Tuning a nanobody against a Clostridium perfringens head-tail connector protein

The target is a head-tail connector protein from Clostridium perfringens, possibly just one domain of it. The site is a mostly helical surface with an adjoining loop.

Target sequence: MKINEVDINYLKQYLIIDEDDDDTLLSIILEAGKAYIENFTGQNFSYLNSKPDITIALLSLCTDLYENREFTVKDNNTNKIVNTILNMHKIDNLG

Starting nanobody: QVQLVESGGGLVQPGRSLRLSCAASGYDFDIILMAWYRQAPGKQRELVASIVINGNTYYADSVKGRFTISRDNGKNTVYLQMNSLKPEDTAVYYCNVNFTPYWGQGTQVTVSS

Here is the predicted structure of the unmutated complex.
């Protein structure tokens, strides 16, 4: 699964959402997740789209953003998993 | 603790403008997006506008063309420029980060003759 194949419908299936009430929210979340990954890694879309673990990071990040609406004390492990994956893909020649 | 401090609200006549500001502090996560919500008496809090770290924006249909969201890059401040204000814009305005359940006191906007 590539990040360009993650659309609202796929994200709803992944999050087990069977209604349309949150479609706008999910669209914003998906755009925010992709932007964060690009900003964090410094990689272009072509590179990121070829990496299956980047797709896992995107889905994990979107899950965290969506579920944070419910509670303040969340398990930070999702952020650690995302950061671990994203650090492995950072452009070394930037730093 | 996450703190959100809204400011810039007030009482204005229809057709006038206001500029809201919000500063976030005390968070231990990266800010990925910032947003403005509003809540009128007896109504649920509704999303008004959002801005992603790449600058992409969303606006509710009721405010498109009249409101502009912006943020100070590299900082934790978000703004809402509200032009052509209408009585239906009357509400307490709240900022938000990452769609988390952290909320400030809000800032009251009242549009009335």
């Amino acid at each position: 699964m590539k990040i360009n194949e993650v659309d609202i419908n796929y994200l709803k299936q992944y999050l087990i959402i069977d209604e349309d009430d949150d479609d706008t929210l999910l669209s914003i979340i998906l755009e925010a997740g992709k932007a964060y990954i690009e900003n964090f890694t410094g990689q272009n879309f072509s590179y990121l789209n070829s990496k299956p673990d980047i797709t896992i990071a995107l889905l994990s990040l979107c899950t965290d953003l969506y579920e944070n609406r419910e509670f303040t004390v969340k398990d930070n492990n999702t952020n650690k998993i995302v950061n671990t994956i994203l650090n492995m893909h950072k452009i070394d020649n930037l730093g | 603790q996450v703190q959100l401090v809204e400011s810039g609200g007030g009482l204005v006549q229809p057709g006038r403008s206001l500029r809201l500001s919000c500063a976030a502090s005390g968070y231990d996560f990266d800010i990925i997006l910032m947003a403005w919500y509003r809540q009128a008496p007896g109504k649920q809090r509704e999303l008004v506008a959002s801005i992603v770290i790449n600058g992409n924006t969303y606006y509710a249909d009721s405010v498109k063309g009249r409101f502009t969201i912006s943020r100070d890059n590299g900082k934790n401040t978000v703004y809402l420029q509200m032009n052509s204000l209408k009585p239906e814009d009357t509400a307490v305005y709240y900022c938000n980060v990452n769609f988390t359940p952290y909320w400030g006191q809000g800032t009251q906007v009242t549009v009335s003759s």

Structures and binding effects alike come from a prediction model, and none has been measured. Numbering runs sequentially along each chain rather than following an antibody scheme. Each round mutates the best design so far, the parent sequence, and is compared with it.

At the start, the binder's CDR1 lies against target Ala32, Tyr36, Leu61 and Leu65. CDR2 follows the target helix from Thr24 to Asn39, while CDR3 reaches target Leu25, Ile28, Ile29, Leu65 and the stretch from Arg69 to Thr72.

Round 1 examines F29G+P101K. Predicted binding is enhanced. In CDR3, Pro101 rested on target Phe71 and Thr72, whereas Lys101 lies along Arg69 and Glu70 and hydrogen bonds with the Glu70 backbone and with Thr72. Binder Asn98 gains a backbone hydrogen bond to target Asn68. Binder position 29, in CDR1, makes no lasting contact either way. Neither mutation can be credited alone, and both carry forward.

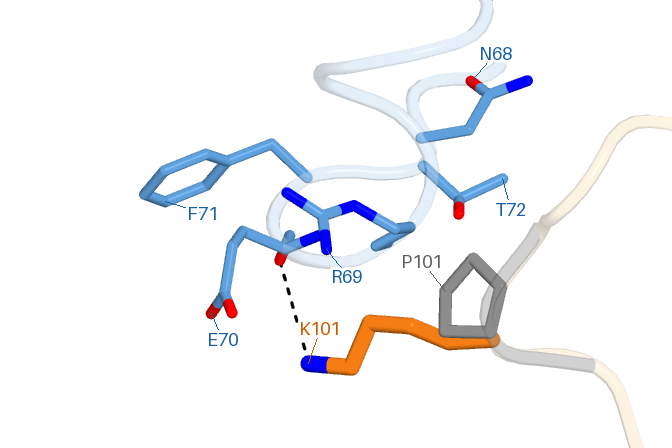
P101K beside target Asn68 to Thr72, with the old side chain gray, the new one orange and target residues blue. In every panel, a dashed line is a polar contact in that particular model; only those that persist from model to model count as bonds in the text.

In round 2, according to the prediction, L33T makes the binder worse at holding the target. Leu33 in CDR1 grazes target Ile28 and Ala32, but threonine only brushes Ala32, and binder Asn56 loses its hydrogen bond to target Glu31. A shorter, more polar residue probably suits this greasy spot less well.

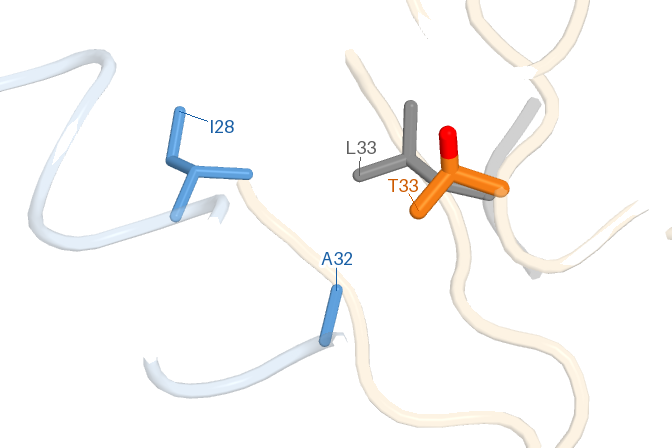
L33T with target Ile28 and Ala32.

Round 3 compares the parent sequence with D28Y, and neither is clearly the better predicted binder. Asp28 in CDR1 skims target Lys74, while tyrosine leans on Asp75. This peripheral contact seems to add little, so the aspartate stays.

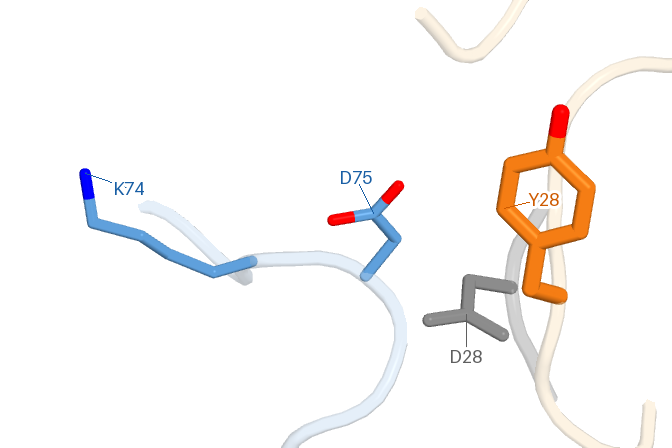
D28Y with target Lys74 and Asp75.

Introduced in round 4, I32M+N54K+F99L improves the predicted affinity. In CDR1, flexible Met32 keeps target Tyr36 and exchanges Ala32 for Leu61 and Leu65. In CDR2, Lys54 adds target Asn39 to the Ala35 contact that asparagine made. In CDR3, Leu99 keeps target Leu25 and Ile29 and gains Leu65 and Arg69 contacts, giving up phenylalanine's Ile28 contact and backbone hydrogen bond to Arg69. Binder Leu33 also settles onto target Ile28, and binder Val52 onto target Ala35. Better hydrophobic fit is a plausible reason, though the contributions can't be separated. All three join the parent sequence.

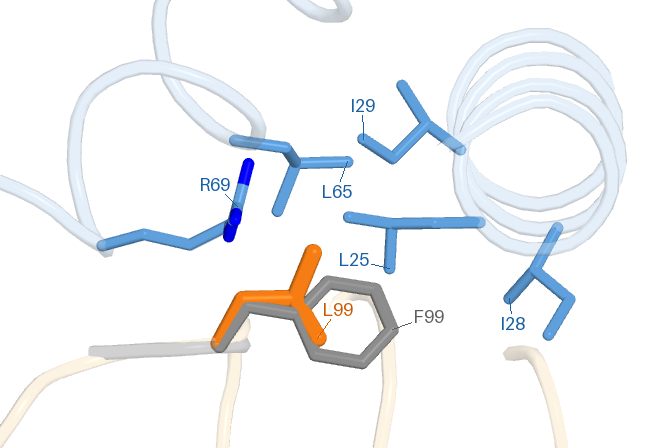
F99L among target Leu25, Ile28, Ile29, Leu65 and Arg69.

According to the structural model, round 5's D28Q+L99Y decreases binding. Binder position 28 has no stable contact before or after. Tyr99 picks up target Ile28 but loses Leu65 and Arg69, which suggests that a ring fits less well here than leucine.

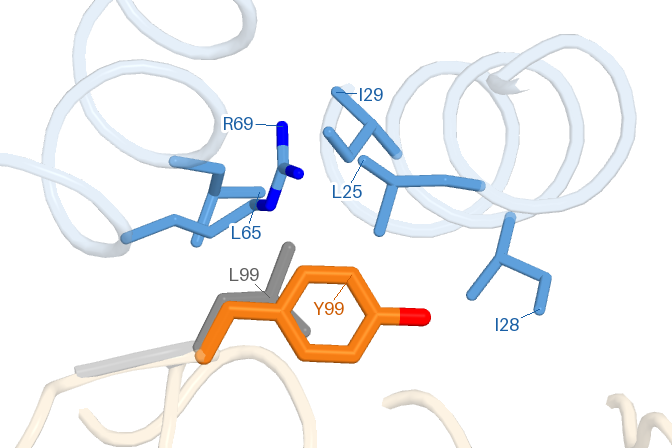
L99Y among target Leu25, Ile28, Ile29, Leu65 and Arg69.

Round 6's G26A seems not to matter for predicted binding. Neither residue at this CDR1 position holds a contact with the target, and glycine is retained.

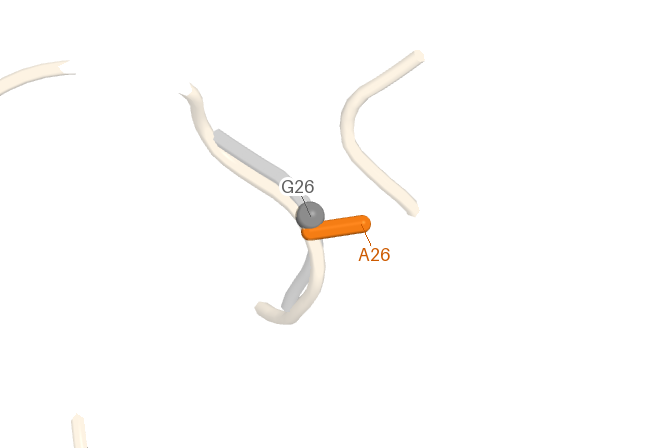
G26A, with no target residue near enough to draw.

Round 7 examines T100P. Predicted binding is greatly diminished. Thr100 in CDR3 sits against target Asn68, but with proline the model cannot place the binder reliably. Proline restricts the backbone and removes its amide hydrogen, which may disrupt the loop's shape.

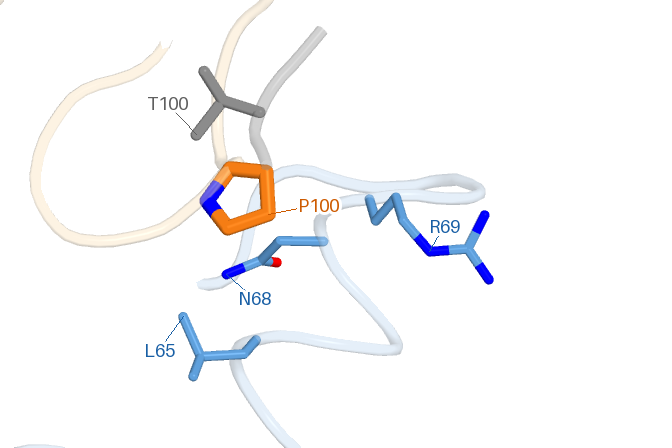
T100P near target Leu65, Asn68 and Arg69.

In round 8, L33I is predicted to make the binder worse at holding the target. Isoleucine keeps target Ile28 and Ala32 and adds Leu65. However, binder Asn98 and Thr100 lose their interactions with target Asn68, and binder Leu99 loses target Leu65. Branching close to the backbone may nudge CDR3 aside.

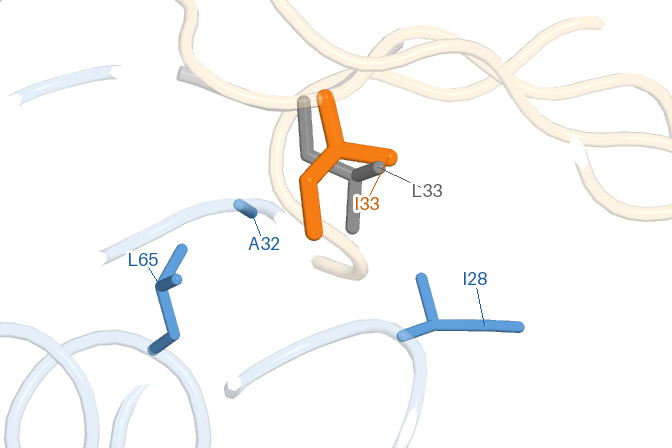
L33I with target Ile28, Ala32 and Leu65.

Between the parent sequence and round 9's M32I+L99F+K101E, the better predicted binder is the parent. Binder Ile32 trades target Leu61 for Ala32, and Phe99 trades target Leu65 and Arg69 for Ile28. Glu101 keeps only target Arg69, perhaps because the acidic Glu70 repels it. Binder Leu33 and Ile53 also lose target Ile28 and Ala35, respectively. Any of the mutations could be responsible.

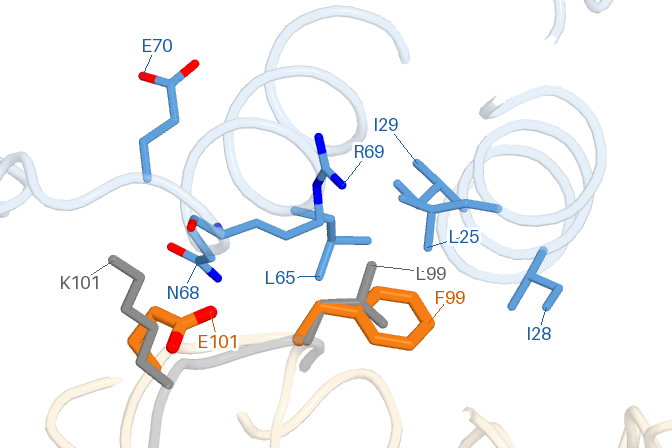
L99F+K101E with target Leu25, Ile28, Ile29, Leu65 and Asn68 to Glu70.

Introduced in round 10, V52T gives an improved predicted affinity. Thr52 in CDR2 keeps valine's contacts with target Ala32 and Ala35 and adds Glu31, which binder Asn56 now also rests against. Threonine has nearly valine's shape, and its hydroxyl probably suits the border between small nonpolar residues and an acid. This becomes the parent sequence.

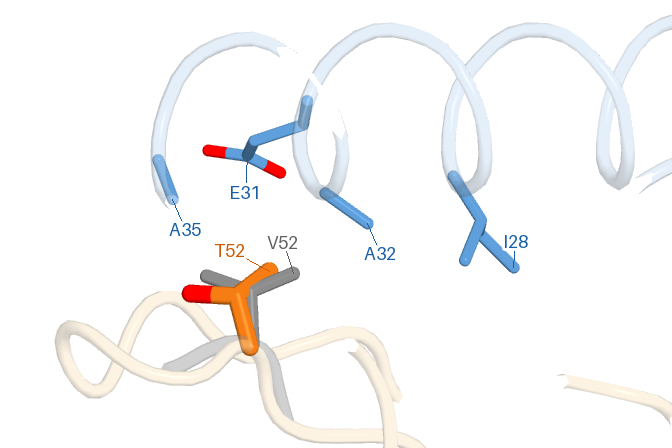
V52T with target Ile28, Glu31, Ala32 and Ala35.

In round 11, the structural model has I53L+Y58P decreasing binding. Both are in CDR2. Leu53 keeps target Tyr36 and Asn39 but loses Ala35, while Pro58 keeps Ile28 without tyrosine's reach to Thr24. Binder Thr52, Lys54 and Asn56 shed contacts too, so the whole loop seems to sit less snugly.

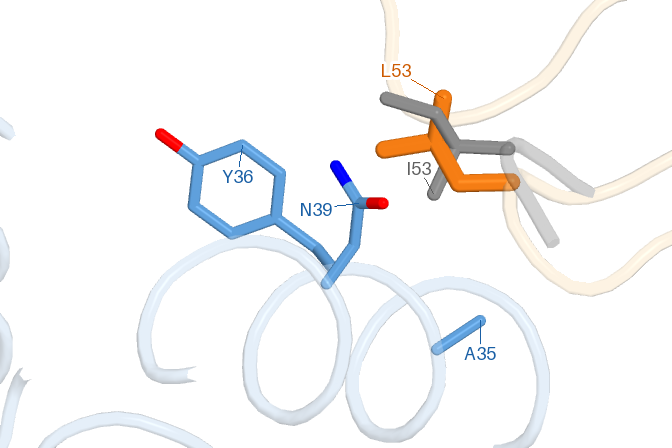
I53L with target Ala35, Tyr36 and Asn39.

Round 12's K101P appears to make no difference to predicted binding. Proline gives up target Glu70 and its backbone hydrogen bond, keeps Arg69 and gains Phe71, while binder Leu99 forms a backbone hydrogen bond with target Arg69. Lysine stays, but this tie cautions against crediting it with round 1's gain.

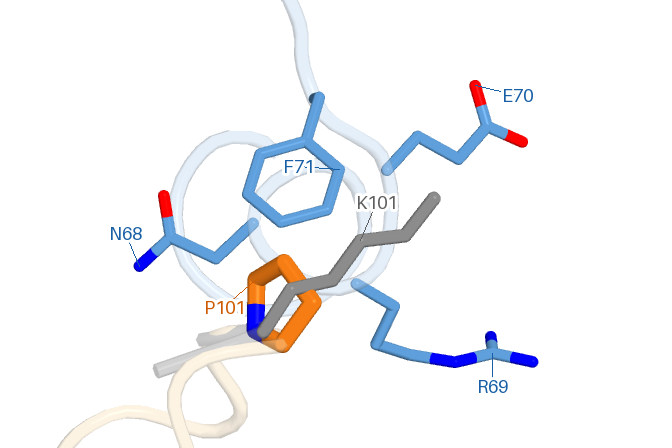
K101P beside target Asn68 to Phe71.

Round 13 examines L33D. Predicted binding is sharply diminished. Leucine covered target Ile28 and Ala32, and with aspartate no trustworthy complex emerges. Burying a charge against those nonpolar side chains is the likely problem.

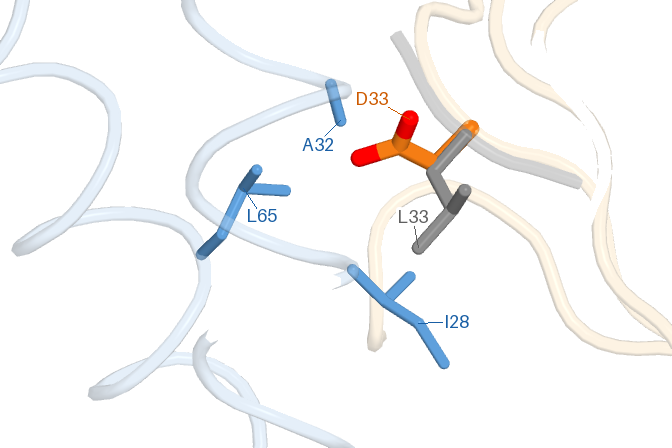
L33D overlaid on the parent's pose, with target Ile28, Ala32 and Leu65.

According to the prediction, round 14's M32D+Y58L+K101R makes the binder far worse at holding the target. The parent's Met32 meets target Tyr36, Leu61 and Leu65, its Tyr58 meets Thr24 and Ile28, and its Lys101 meets Arg69 and Glu70. The variant's placement is too uncertain to read contacts from. An acid in methionine's hydrophobic seat is my main suspect, though it isn't tested alone.

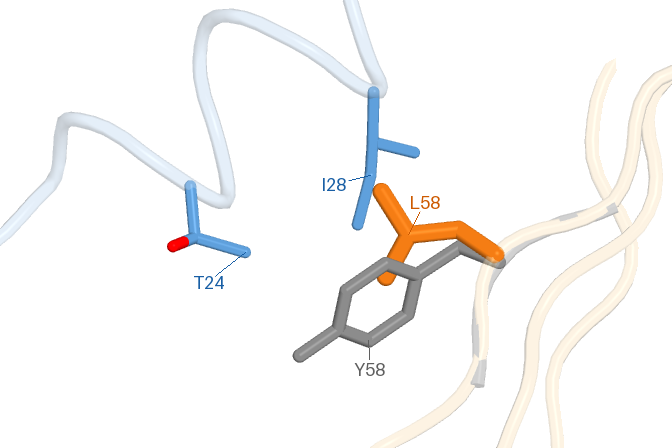
Y58L overlaid on the parent's pose, with target Thr24 and Ile28.

Of the parent sequence and round 15's L33R+Y58S+N98Y, the parent is by far the better predicted binder. The variant finds no dependable binding position. It puts a charge where leucine faced target Ile28 and Ala32, removes the ring covering target Thr24 and Ile28, and adds bulk where binder Asn98 meets target Leu65 and Asn68. Each could contribute.

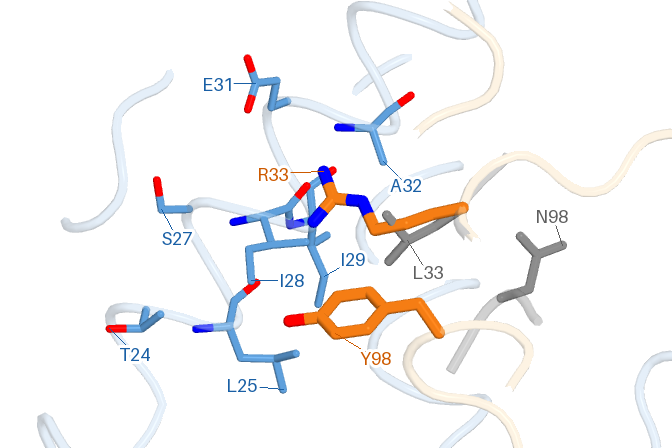
L33R+Y58S+N98Y is the variant overlaid on the parent's pose, showing L33R and N98Y with target residues from Thr24 to Ala32.

Introduced in round 16, I53V leaves the predicted affinity about the same. Valine keeps target Ala35 and Asn39 but loses Tyr36, and binder Lys54 slips off target Asn39. These contacts seem dispensable here, though isoleucine is kept.

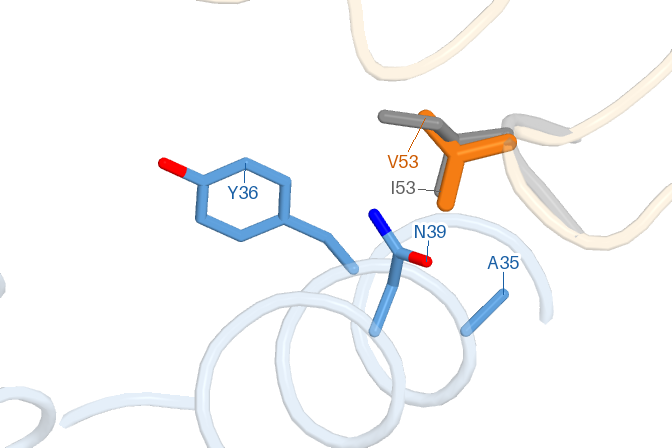
I53V with target Ala35, Tyr36 and Asn39.

According to the structural model, round 17's T52I+K54G+L99F decreases binding. Ile52 loses target Ala35. Gly54 gives up all of lysine's contacts, which in this parent include a salt bridge to target Glu38. Phe99 again swaps target Leu65 for Ile28, and binder Leu33 and Asn56 lose contacts. New CDR3 backbone hydrogen bonds to target Asn68 and Arg69 apparently don't compensate.

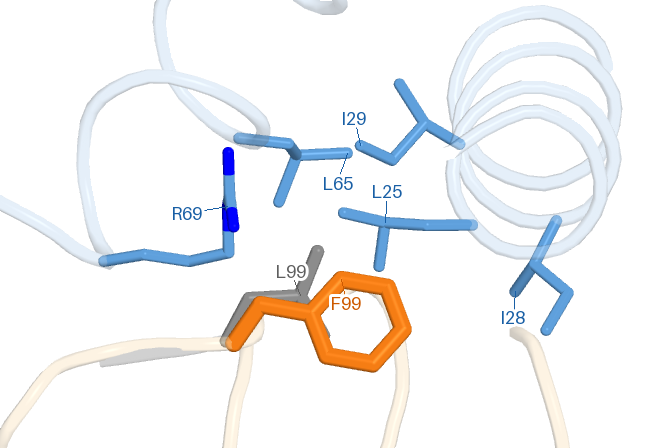
L99F among target Leu25, Ile28, Ile29, Leu65 and Arg69.

The best design overall is the one from round 10, carrying F29G+I32M+V52T+N54K+F99L+P101K. Its modelled interface is confident, and it is predicted to bind far better than the start.

Final nanobody: QVQLVESGGGLVQPGRSLRLSCAASGYDGDIMLMAWYRQAPGKQRELVASITIKGNTYYADSVKGRFTISRDNGKNTVYLQMNSLKPEDTAVYYCNVNLTKYWGQGTQVTVSS

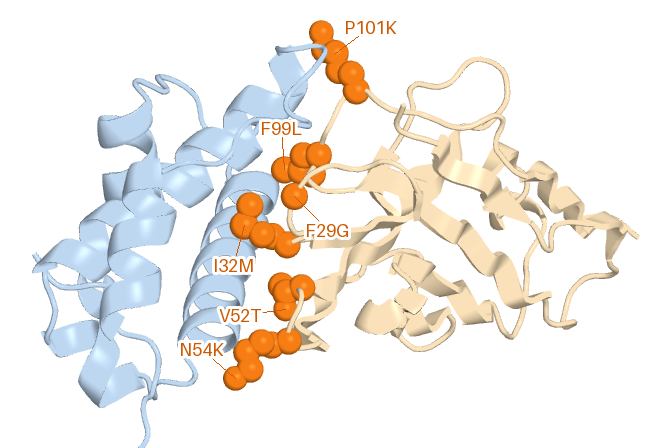
The whole final complex, with the target pale blue, the binder pale orange and side chains that differ from the start as orange spheres.

So what does this target want? The predictions favor aliphatic side chains over its hydrophobic patch: binder Met32 against target Tyr36, Leu61 and Leu65, binder Leu33 against target Ile28 and Ala32, and binder Leu99 against target Leu25, Ile29 and Leu65. Around that patch, they favor binder Thr52 beside target Glu31 and binder Lys54 near target Glu38. Binder Asp30 hydrogen bonding to target Tyr36, Tyr58 covering target Thr24 and Ile28, and Asn98 and Thr100 holding target Asn68 complete the interface. The evidence for binder positions 33, 52 and 100 is the cleanest, since they were mutated singly.

On the binder, position 53 accepts isoleucine or valine, position 101 accepts lysine or proline, and positions 26 and 28 look permissive. The predictions argue against aspartate, threonine or isoleucine at 33 and proline at 100. More tentatively, because they only appear in combinations, avoid a charge at 32, arginine at 33, aromatic rings at 99 and losing the tyrosine at 58.